# Tuning a nanobody against a helical protein surface

How do you grip a helical surface where greasy side chains lie among amides and charges? A binder has to cover the hydrocarbon without stranding polar groups away from both water and a partner. That is the problem posed by this site on a nucleotidyltransferase substrate binding protein from Bacteroidota.

Target sequence, possibly a single domain: MENEDIRWVQRFNNFNKALNSLGVAIEEFREDENDEIVKVGMIKFFEMTYELAWNTMKDYYENQGETGIQGSKDAIKLSFTRGLITDAQKWFDMVDSRKLSVHTYDEDTANEVAKDIVDTYYNLFIQLQTRLQLEKLSS

Starting nanobody: QVQLAESGGGLVQPGGSLRLSCSASGGTGEIQTMGWYRQAPGKQRELVASIVVFPFSPTNYADSVKGRFTISRDNVEKRVYLEMNNLKPEDTAVYYCNALGVFDDYWGQGTQVTVSS

The two are predicted to dock like this:
Amino acid sequence: MENEDIRWVQRFNNFNKALNSLGVAIEEFREDENDEIVKVGMIKFFEMTYELAWNTMKDYYENQGETGIQGSKDAIKLSFTRGLITDAQKWFDMVDSRKLSVHTYDEDTANEVAKDIVDTYYNLFIQLQTRLQLEKLSS
Amino acid sequence: QVQLAESGGGLVQPGGSLRLSCSASGGTGEIQTMGWYRQAPGKQRELVASIVVFPFSPTNYADSVKGRFTISRDNVEKRVYLEMNNLKPEDTAVYYCNALGVFDDYWGQGTQVTVSS
């Protein structure tokens, strides 16, 4: 019955905080897409939210006895196989965008990553959030 | 503490329509996402639809309700609606409002929707 000490629930709470910050940053970015400071800040919040997302997946399955989750691709693949997420290709595209995000000084790269965050990745995080909300109810 | 007030449930014939409403009051400034979940007798609770209420409003739907149900929000308040059209007997369930914030989440008491001839 005690769920607040469960590692994946604590990580999920931090994921929700990061996702809220990402949402605020996206709103600011939409107001002025040419503001480089806002764009880089949004990309940094994306990176934080991404790291918390796949680590929440990892902690969730480790709580169920899974072993051998060694990185984000492992967590994403297991989550898709077990039905925690859909759109696995979009999540794998996100893995690639996370790698590209270290190159935000390249304007074309930063613009591509920023567009994908706004158009696709934020909604994937929201889908994960609502799905894990149900799992929190069950734990 | 956030309080959720649900309304709009009831008995309806197959093919009919209902509109559910949920409003959040109290310390609502932290709420990011609101949604409708449902639980039929003997089944687990499932997502029906969700909407981000701050800062902008992407929506998500269960496959079983796409094209029939629409979630929407009030522009200035933490209030959401579920427009349910072309209702089927398998939509019969208790419908729960959920509000998810940064620090905590809240559930309504539920409203019964019954679709029966």

All structures and binding effects here come from computer modelling, not experiment. Numbering runs sequentially along each chain, without an antibody scheme. Each mutant is built on and compared with the current lead, the best design so far.

## Asp105Ser

With Asp105Ser in CDR3, predicted affinity rises. Aspartate packs against the target's Gln133, hydrogen bonds to it and forms a salt bridge with target Lys136. Serine keeps only the hydrogen bond, while binder Asp104 comes near the like-charged target Glu4. These contacts don't explain the gain, though they suggest the salt bridge is dispensable. This mutant becomes the current lead.

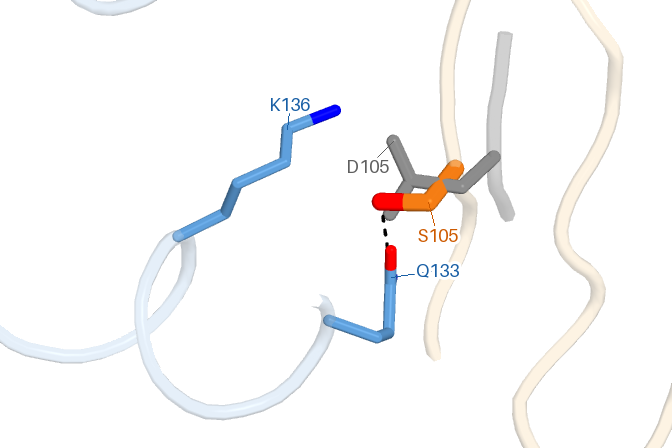
Asp105Ser beside Gln133 and Lys136, with the old side chain gray, the new one orange and target residues blue. Dashes in these pictures mark polar contacts in a single prediction; the text goes by what most predictions agree on, which may be fewer bonds.

## Asn98Ser and Ser105Arg

Pairing Asn98Ser with Ser105Arg makes predicted affinity fall sharply. In the lead, both CDR3 residues meet target Gln133, Asn98 glancingly and Ser105 through a hydrogen bond. The mutant has no reliable docked arrangement. A long cation near target Lys136 could be unfavorable, but the two swaps can't be separated. Both are dropped.

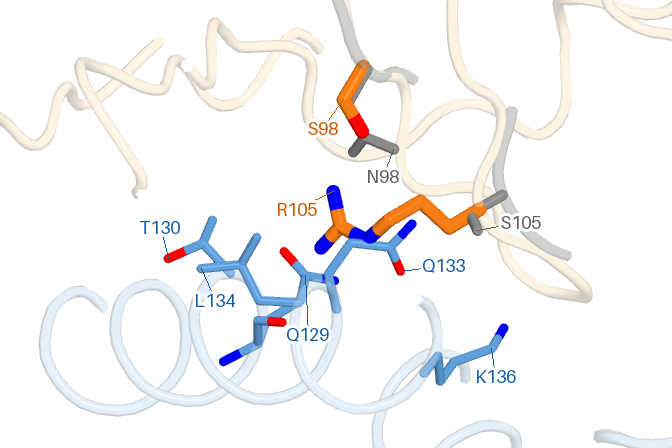
Asn98Ser and Ser105Arg laid onto the earlier pose, near target Gln133, Leu134 and Lys136.

## Thr33Pro

Predicted affinity falls with Thr33Pro in CDR1. Threonine hydrogen bonds to target Gln129, whereas proline merely rests against it. Binder Gln32 also loses its contact with target Asn20, and binder Tyr37 its bond to the backbone of target Thr130. The missing hydroxyl is a likely cause, so Thr33 stays.

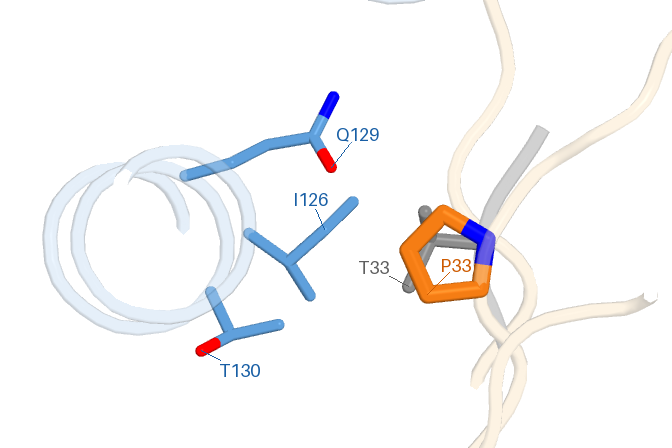
Thr33Pro near target Ile126, Gln129 and Thr130.

## Pro55Val

Pro55Val in CDR2 brings a rise in predicted affinity. Proline lies against target Gly23 and Glu27. Valine keeps the Glu27 contact and adds a hydrogen bond to it from the binder backbone, while neighboring Phe54 takes over at Gly23. Replacing proline frees a backbone NH and relaxes a constraint on the loop, either of which may help. The swap joins the lead.

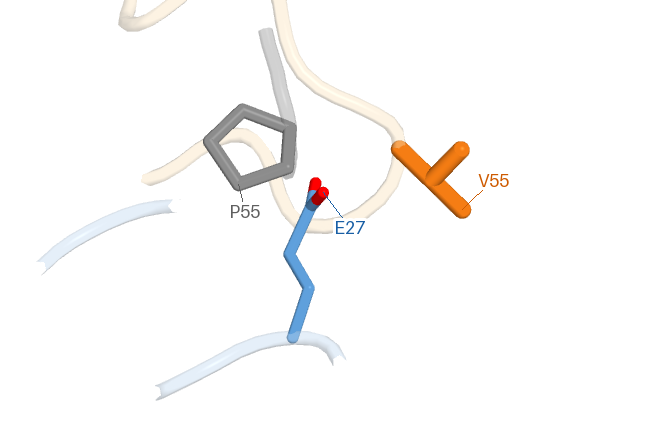
Pro55Val beside target Glu27, with the old binder laid onto the new pose.

## Pro58Leu and Leu100Ile

Combine Pro58Leu in CDR2 with Leu100Ile in CDR3, and predicted affinity rises steeply. Leu58 extends proline's contact with target Tyr122 to Asn123. Ile100 keeps leucine's contacts with target Gln129 and Gln133 and adds Thr130. Elsewhere, binder Gln32 gains hydrogen bonds to the target backbone at Asn16 and Asn20, and Tyr37 bonds to the backbone at Thr130.

The nanobody seems to seat more snugly overall, although Val55's backbone bond doesn't persist. Neither swap can be credited alone, and both carry forward.

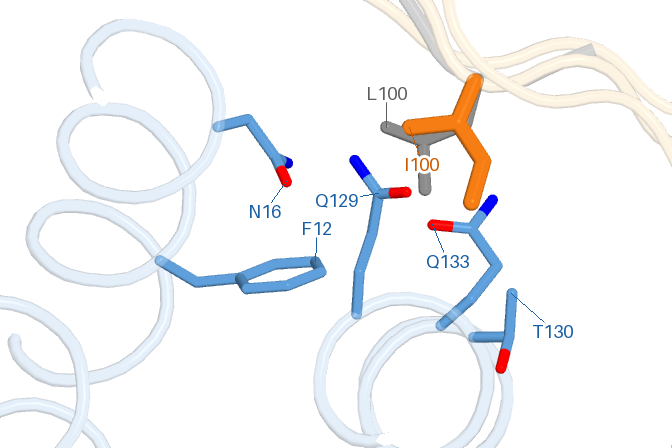
Leu100Ile among target Asn16, Gln129, Thr130 and Gln133.

## Gln32Tyr

Gln32Tyr in CDR1 causes a large fall in predicted affinity. Tyrosine still touches target Asn20, but glutamine's hydrogen bonds to the Asn16 and Asn20 backbone disappear, as does binder Ile100's contact with Thr130. A slim, flexible amide can probably reach the helix backbone where a rigid ring cannot. The lead keeps Gln32.

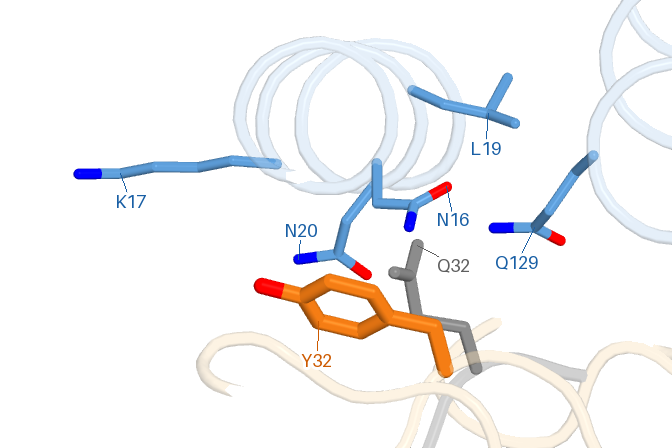
Gln32Tyr near target Asn16, Lys17, Leu19 and Asn20.

## Leu58Phe and Asn98Lys

For Leu58Phe with Asn98Lys, predicted affinity falls a long way. In the lead, Leu58 covers target Tyr122 and Asn123, and Asn98 sits against Gln133. The mutant yields no trustworthy complex to inspect. Either the bulkier ring or the added charge could be responsible, and neither is kept.

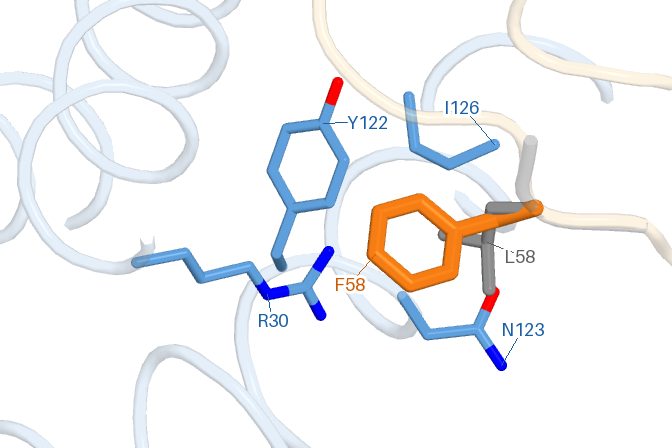
Leu58Phe laid onto the earlier pose, near target Arg30, Tyr122, Asn123 and Ile126.

## Thr33Ile

Swapping in Thr33Ile makes predicted affinity fall heavily. Isoleucine touches target Ile126 but gives up threonine's hydrogen bond to Gln129, and binder Asn98 comes away from Gln133. Isoleucine branches just as threonine does, so this result and the proline one both point to the hydroxyl as the valuable feature. Thr33 remains.

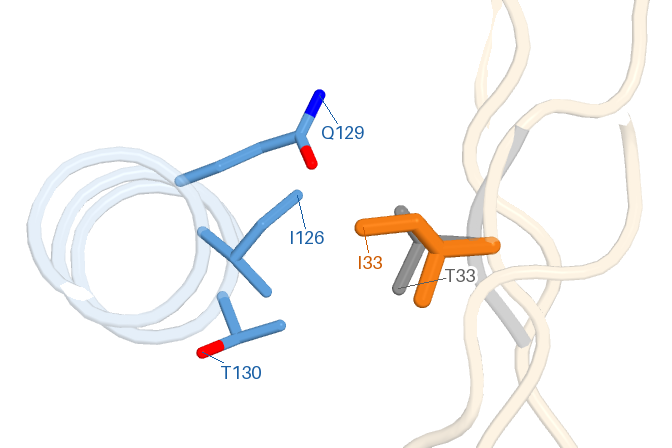
Thr33Ile beside target Ile126, Gln129 and Thr130.

## Ile100Glu

Predicted affinity falls drastically with Ile100Glu. Isoleucine nestles among target Gln129, Thr130 and Gln133, while the glutamate mutant cannot be placed with confidence. Those neighbors are polar but uncharged, so a carboxylate would probably shed water without finding a countercharge. The swap is discarded.

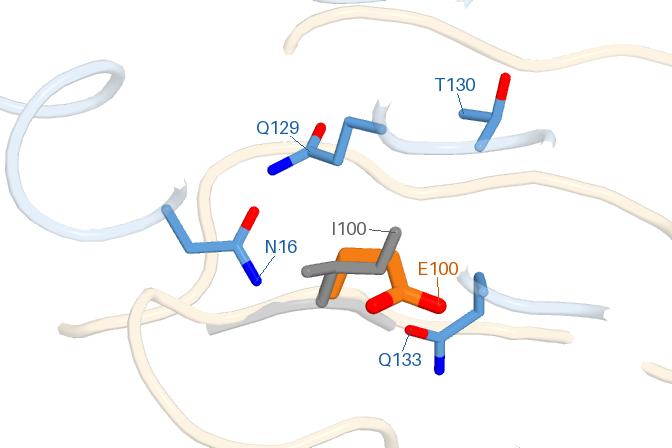
Ile100Glu laid onto the earlier pose, among target Asn16, Gln129, Thr130 and Gln133.

## Val52Glu

With Val52Glu in CDR2, the fall in predicted affinity is large. Glutamate retains valine's contact with target Ile126 and even hydrogen bonds to Tyr122. However, binder Gln32 trades its backbone bonds at Asn16 and Asn20 for one at Leu19, and binder Phe56 leaves Ile26. A longer, charged side chain on this greasy patch appears to disturb the surrounding fit. Val52 stays.

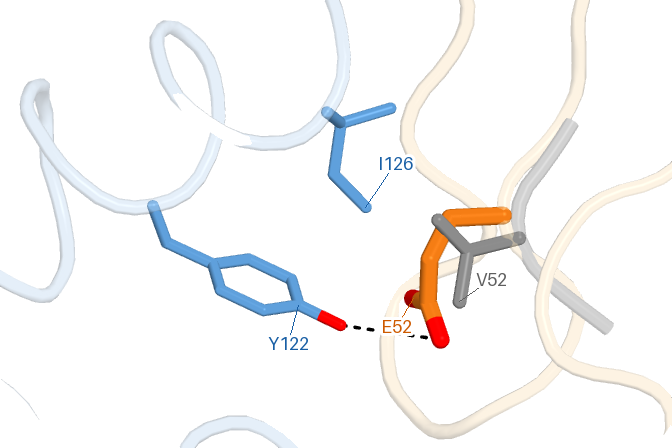
Val52Glu against target Tyr122 and Ile126.

## Val52Thr

Val52Thr leaves predicted affinity about level. Threonine sits on target Ile126 as valine does, while binder Phe54 shifts from Asn20 to Gly23 and Glu27. Some polarity is apparently acceptable here if the side chain stays compact and neutral. The lead is unchanged.

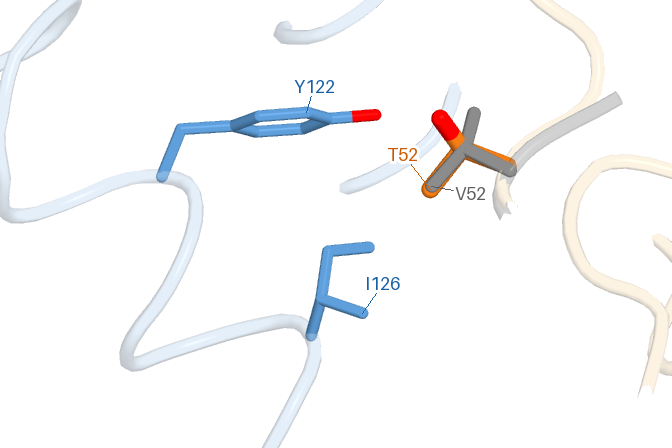
Val52Thr against target Tyr122 and Ile126.

## Phe54Tyr and Val55Ile

Together, Phe54Tyr and Val55Ile in CDR2 hardly move predicted affinity. Phenylalanine simply lies on target Asn20, whereas tyrosine also touches Val24 and hydrogen bonds to Tyr122 and the backbone of Leu19 and Asn20. Ile55 keeps valine's contacts with Gly23 and Glu27 but exchanges Val24 for Tyr122. Binder Gln32 loses its bond to the Asn20 backbone, so gains and losses may cancel. Neither swap is adopted.

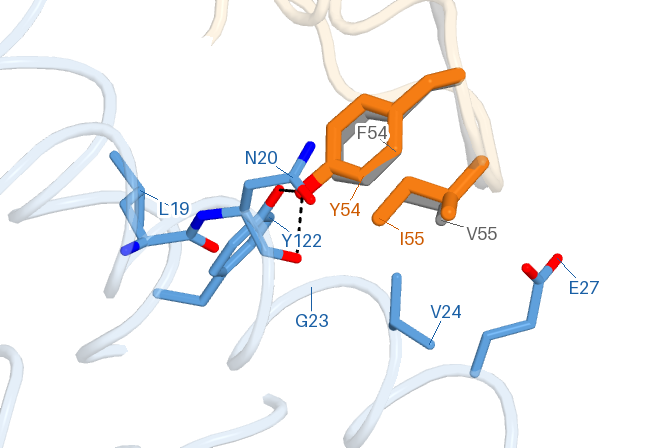
Phe54Tyr and Val55Ile near target Leu19, Asn20, Gly23, Val24, Glu27 and Tyr122.

## Asn98Lys

On its own, Asn98Lys makes predicted affinity fall steeply. Asparagine tucks against target Gln133, and with lysine no dependable complex emerges. The long, charged chain may not fit between the two proteins. This swap could by itself account for the earlier result with Leu58Phe, leaving that ring's effect unknown. Asn98 is retained.

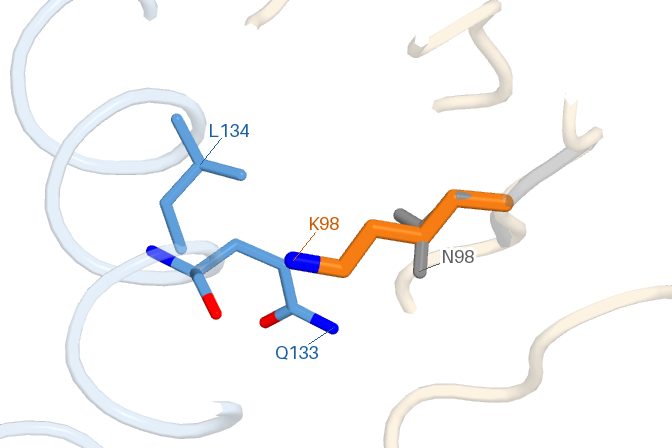
Asn98Lys laid onto the earlier pose, beside target Gln133 and Leu134.

## Phe56Tyr and Ser105Asn

Predicted affinity falls when Phe56Tyr in CDR2 accompanies Ser105Asn in CDR3. Tyr56 touches target Ile26, Arg30 and Tyr122, just as phenylalanine does. Asn105 keeps serine's hydrogen bond to Gln133 and adds packing, and binder Asn98 bonds to Gln133 too. The contacts don't explain the decline or show which swap causes it. Both are set aside.

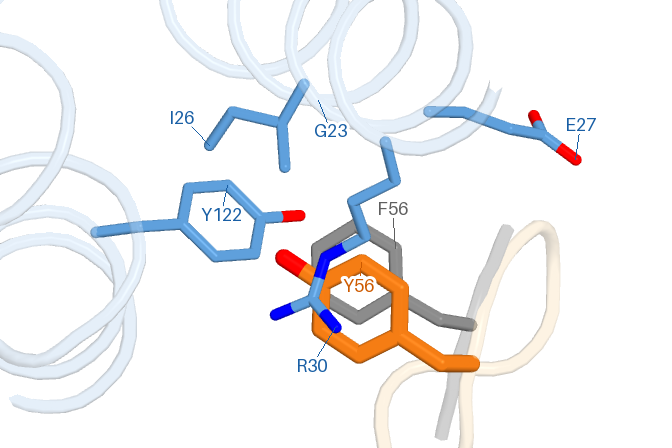
Phe56Tyr near target Ile26, Arg30 and Tyr122.

## Gly29Ser

Gly29Ser in CDR1 keeps predicted affinity roughly where it is. Neither residue makes lasting contact with the target, so a small addition here probably goes unnoticed. The lead keeps glycine.

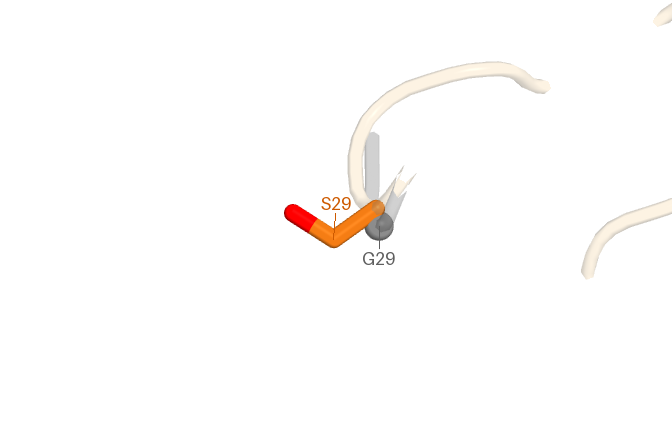
Gly29Ser, with no target residue close enough to be drawn.

## Phe54Lys

With Phe54Lys, predicted affinity holds about steady. Phenylalanine rests on target Asn20, which lysine only grazes. The ring therefore seems to contribute little, and lysine's charge may be able to stay in water. Phe54 stays in the lead.

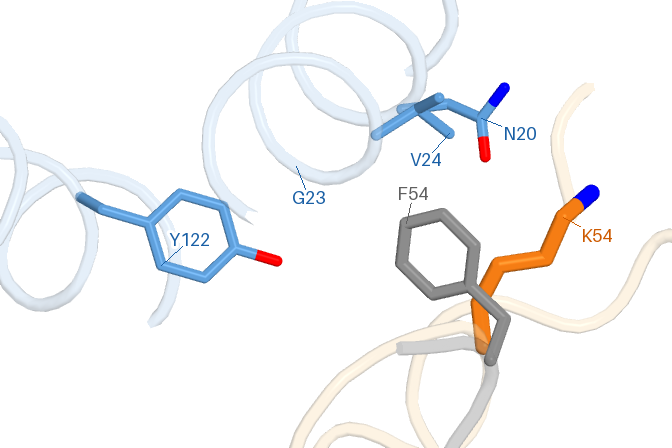
Phe54Lys near target Asn20, Gly23, Val24 and Tyr122.

## The final design

The best design overall carries Pro55Val, Pro58Leu, Leu100Ile and Asp105Ser. Its predicted affinity is far above the starting nanobody's, and its interface is modelled with confidence.

Final sequence: QVQLAESGGGLVQPGGSLRLSCSASGGTGEIQTMGWYRQAPGKQRELVASIVVFVFSLTNYADSVKGRFTISRDNVEKRVYLEMNNLKPEDTAVYYCNAIGVFDSYWGQGTQVTVSS

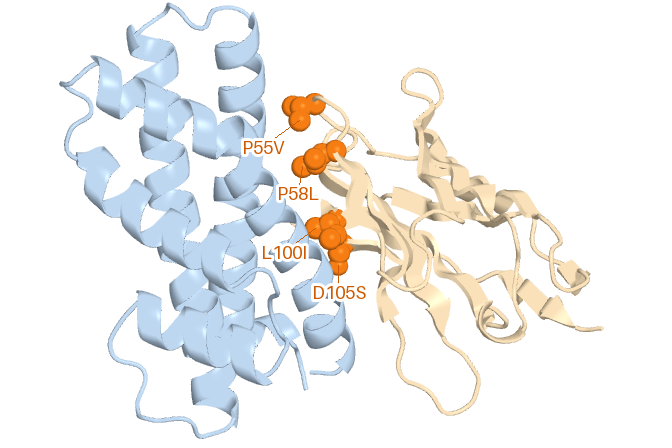
The final complex, with the target pale blue, the binder pale orange and the side chains that differ from the start as orange spheres.

## What this target wants

The predictions favor neutral hydrogen-bonding groups at specific spots on the binder: Gln32 for the target backbone at Asn16 and Asn20, Thr33 for Gln129, and Ser105 for Gln133, with a compact Asn98 alongside.

Around these, they favor close nonpolar packing. That means Val55 over target Gly23, Val24 and Glu27, a small valine or threonine at 52 on Ile126, and the jointly introduced Leu58 at Tyr122 and Ile100 at Gln129, Thr130 and Gln133. Binder Phe56 covers target Ile26, Arg30 and Tyr122. Framework residues Tyr37, Arg45, Leu47, Asn60 and Trp107 also line the helix from Asn123 to Leu137, though none is varied here.

Binder positions 29 and 54 look tolerant. The predictions argue against glutamate at 52 or 100, lysine at 98, and trading the hydrogen bonds at 32 and 33 for packing alone. Extra hydrogen bonds or a salt bridge do not by themselves guarantee higher predicted affinity.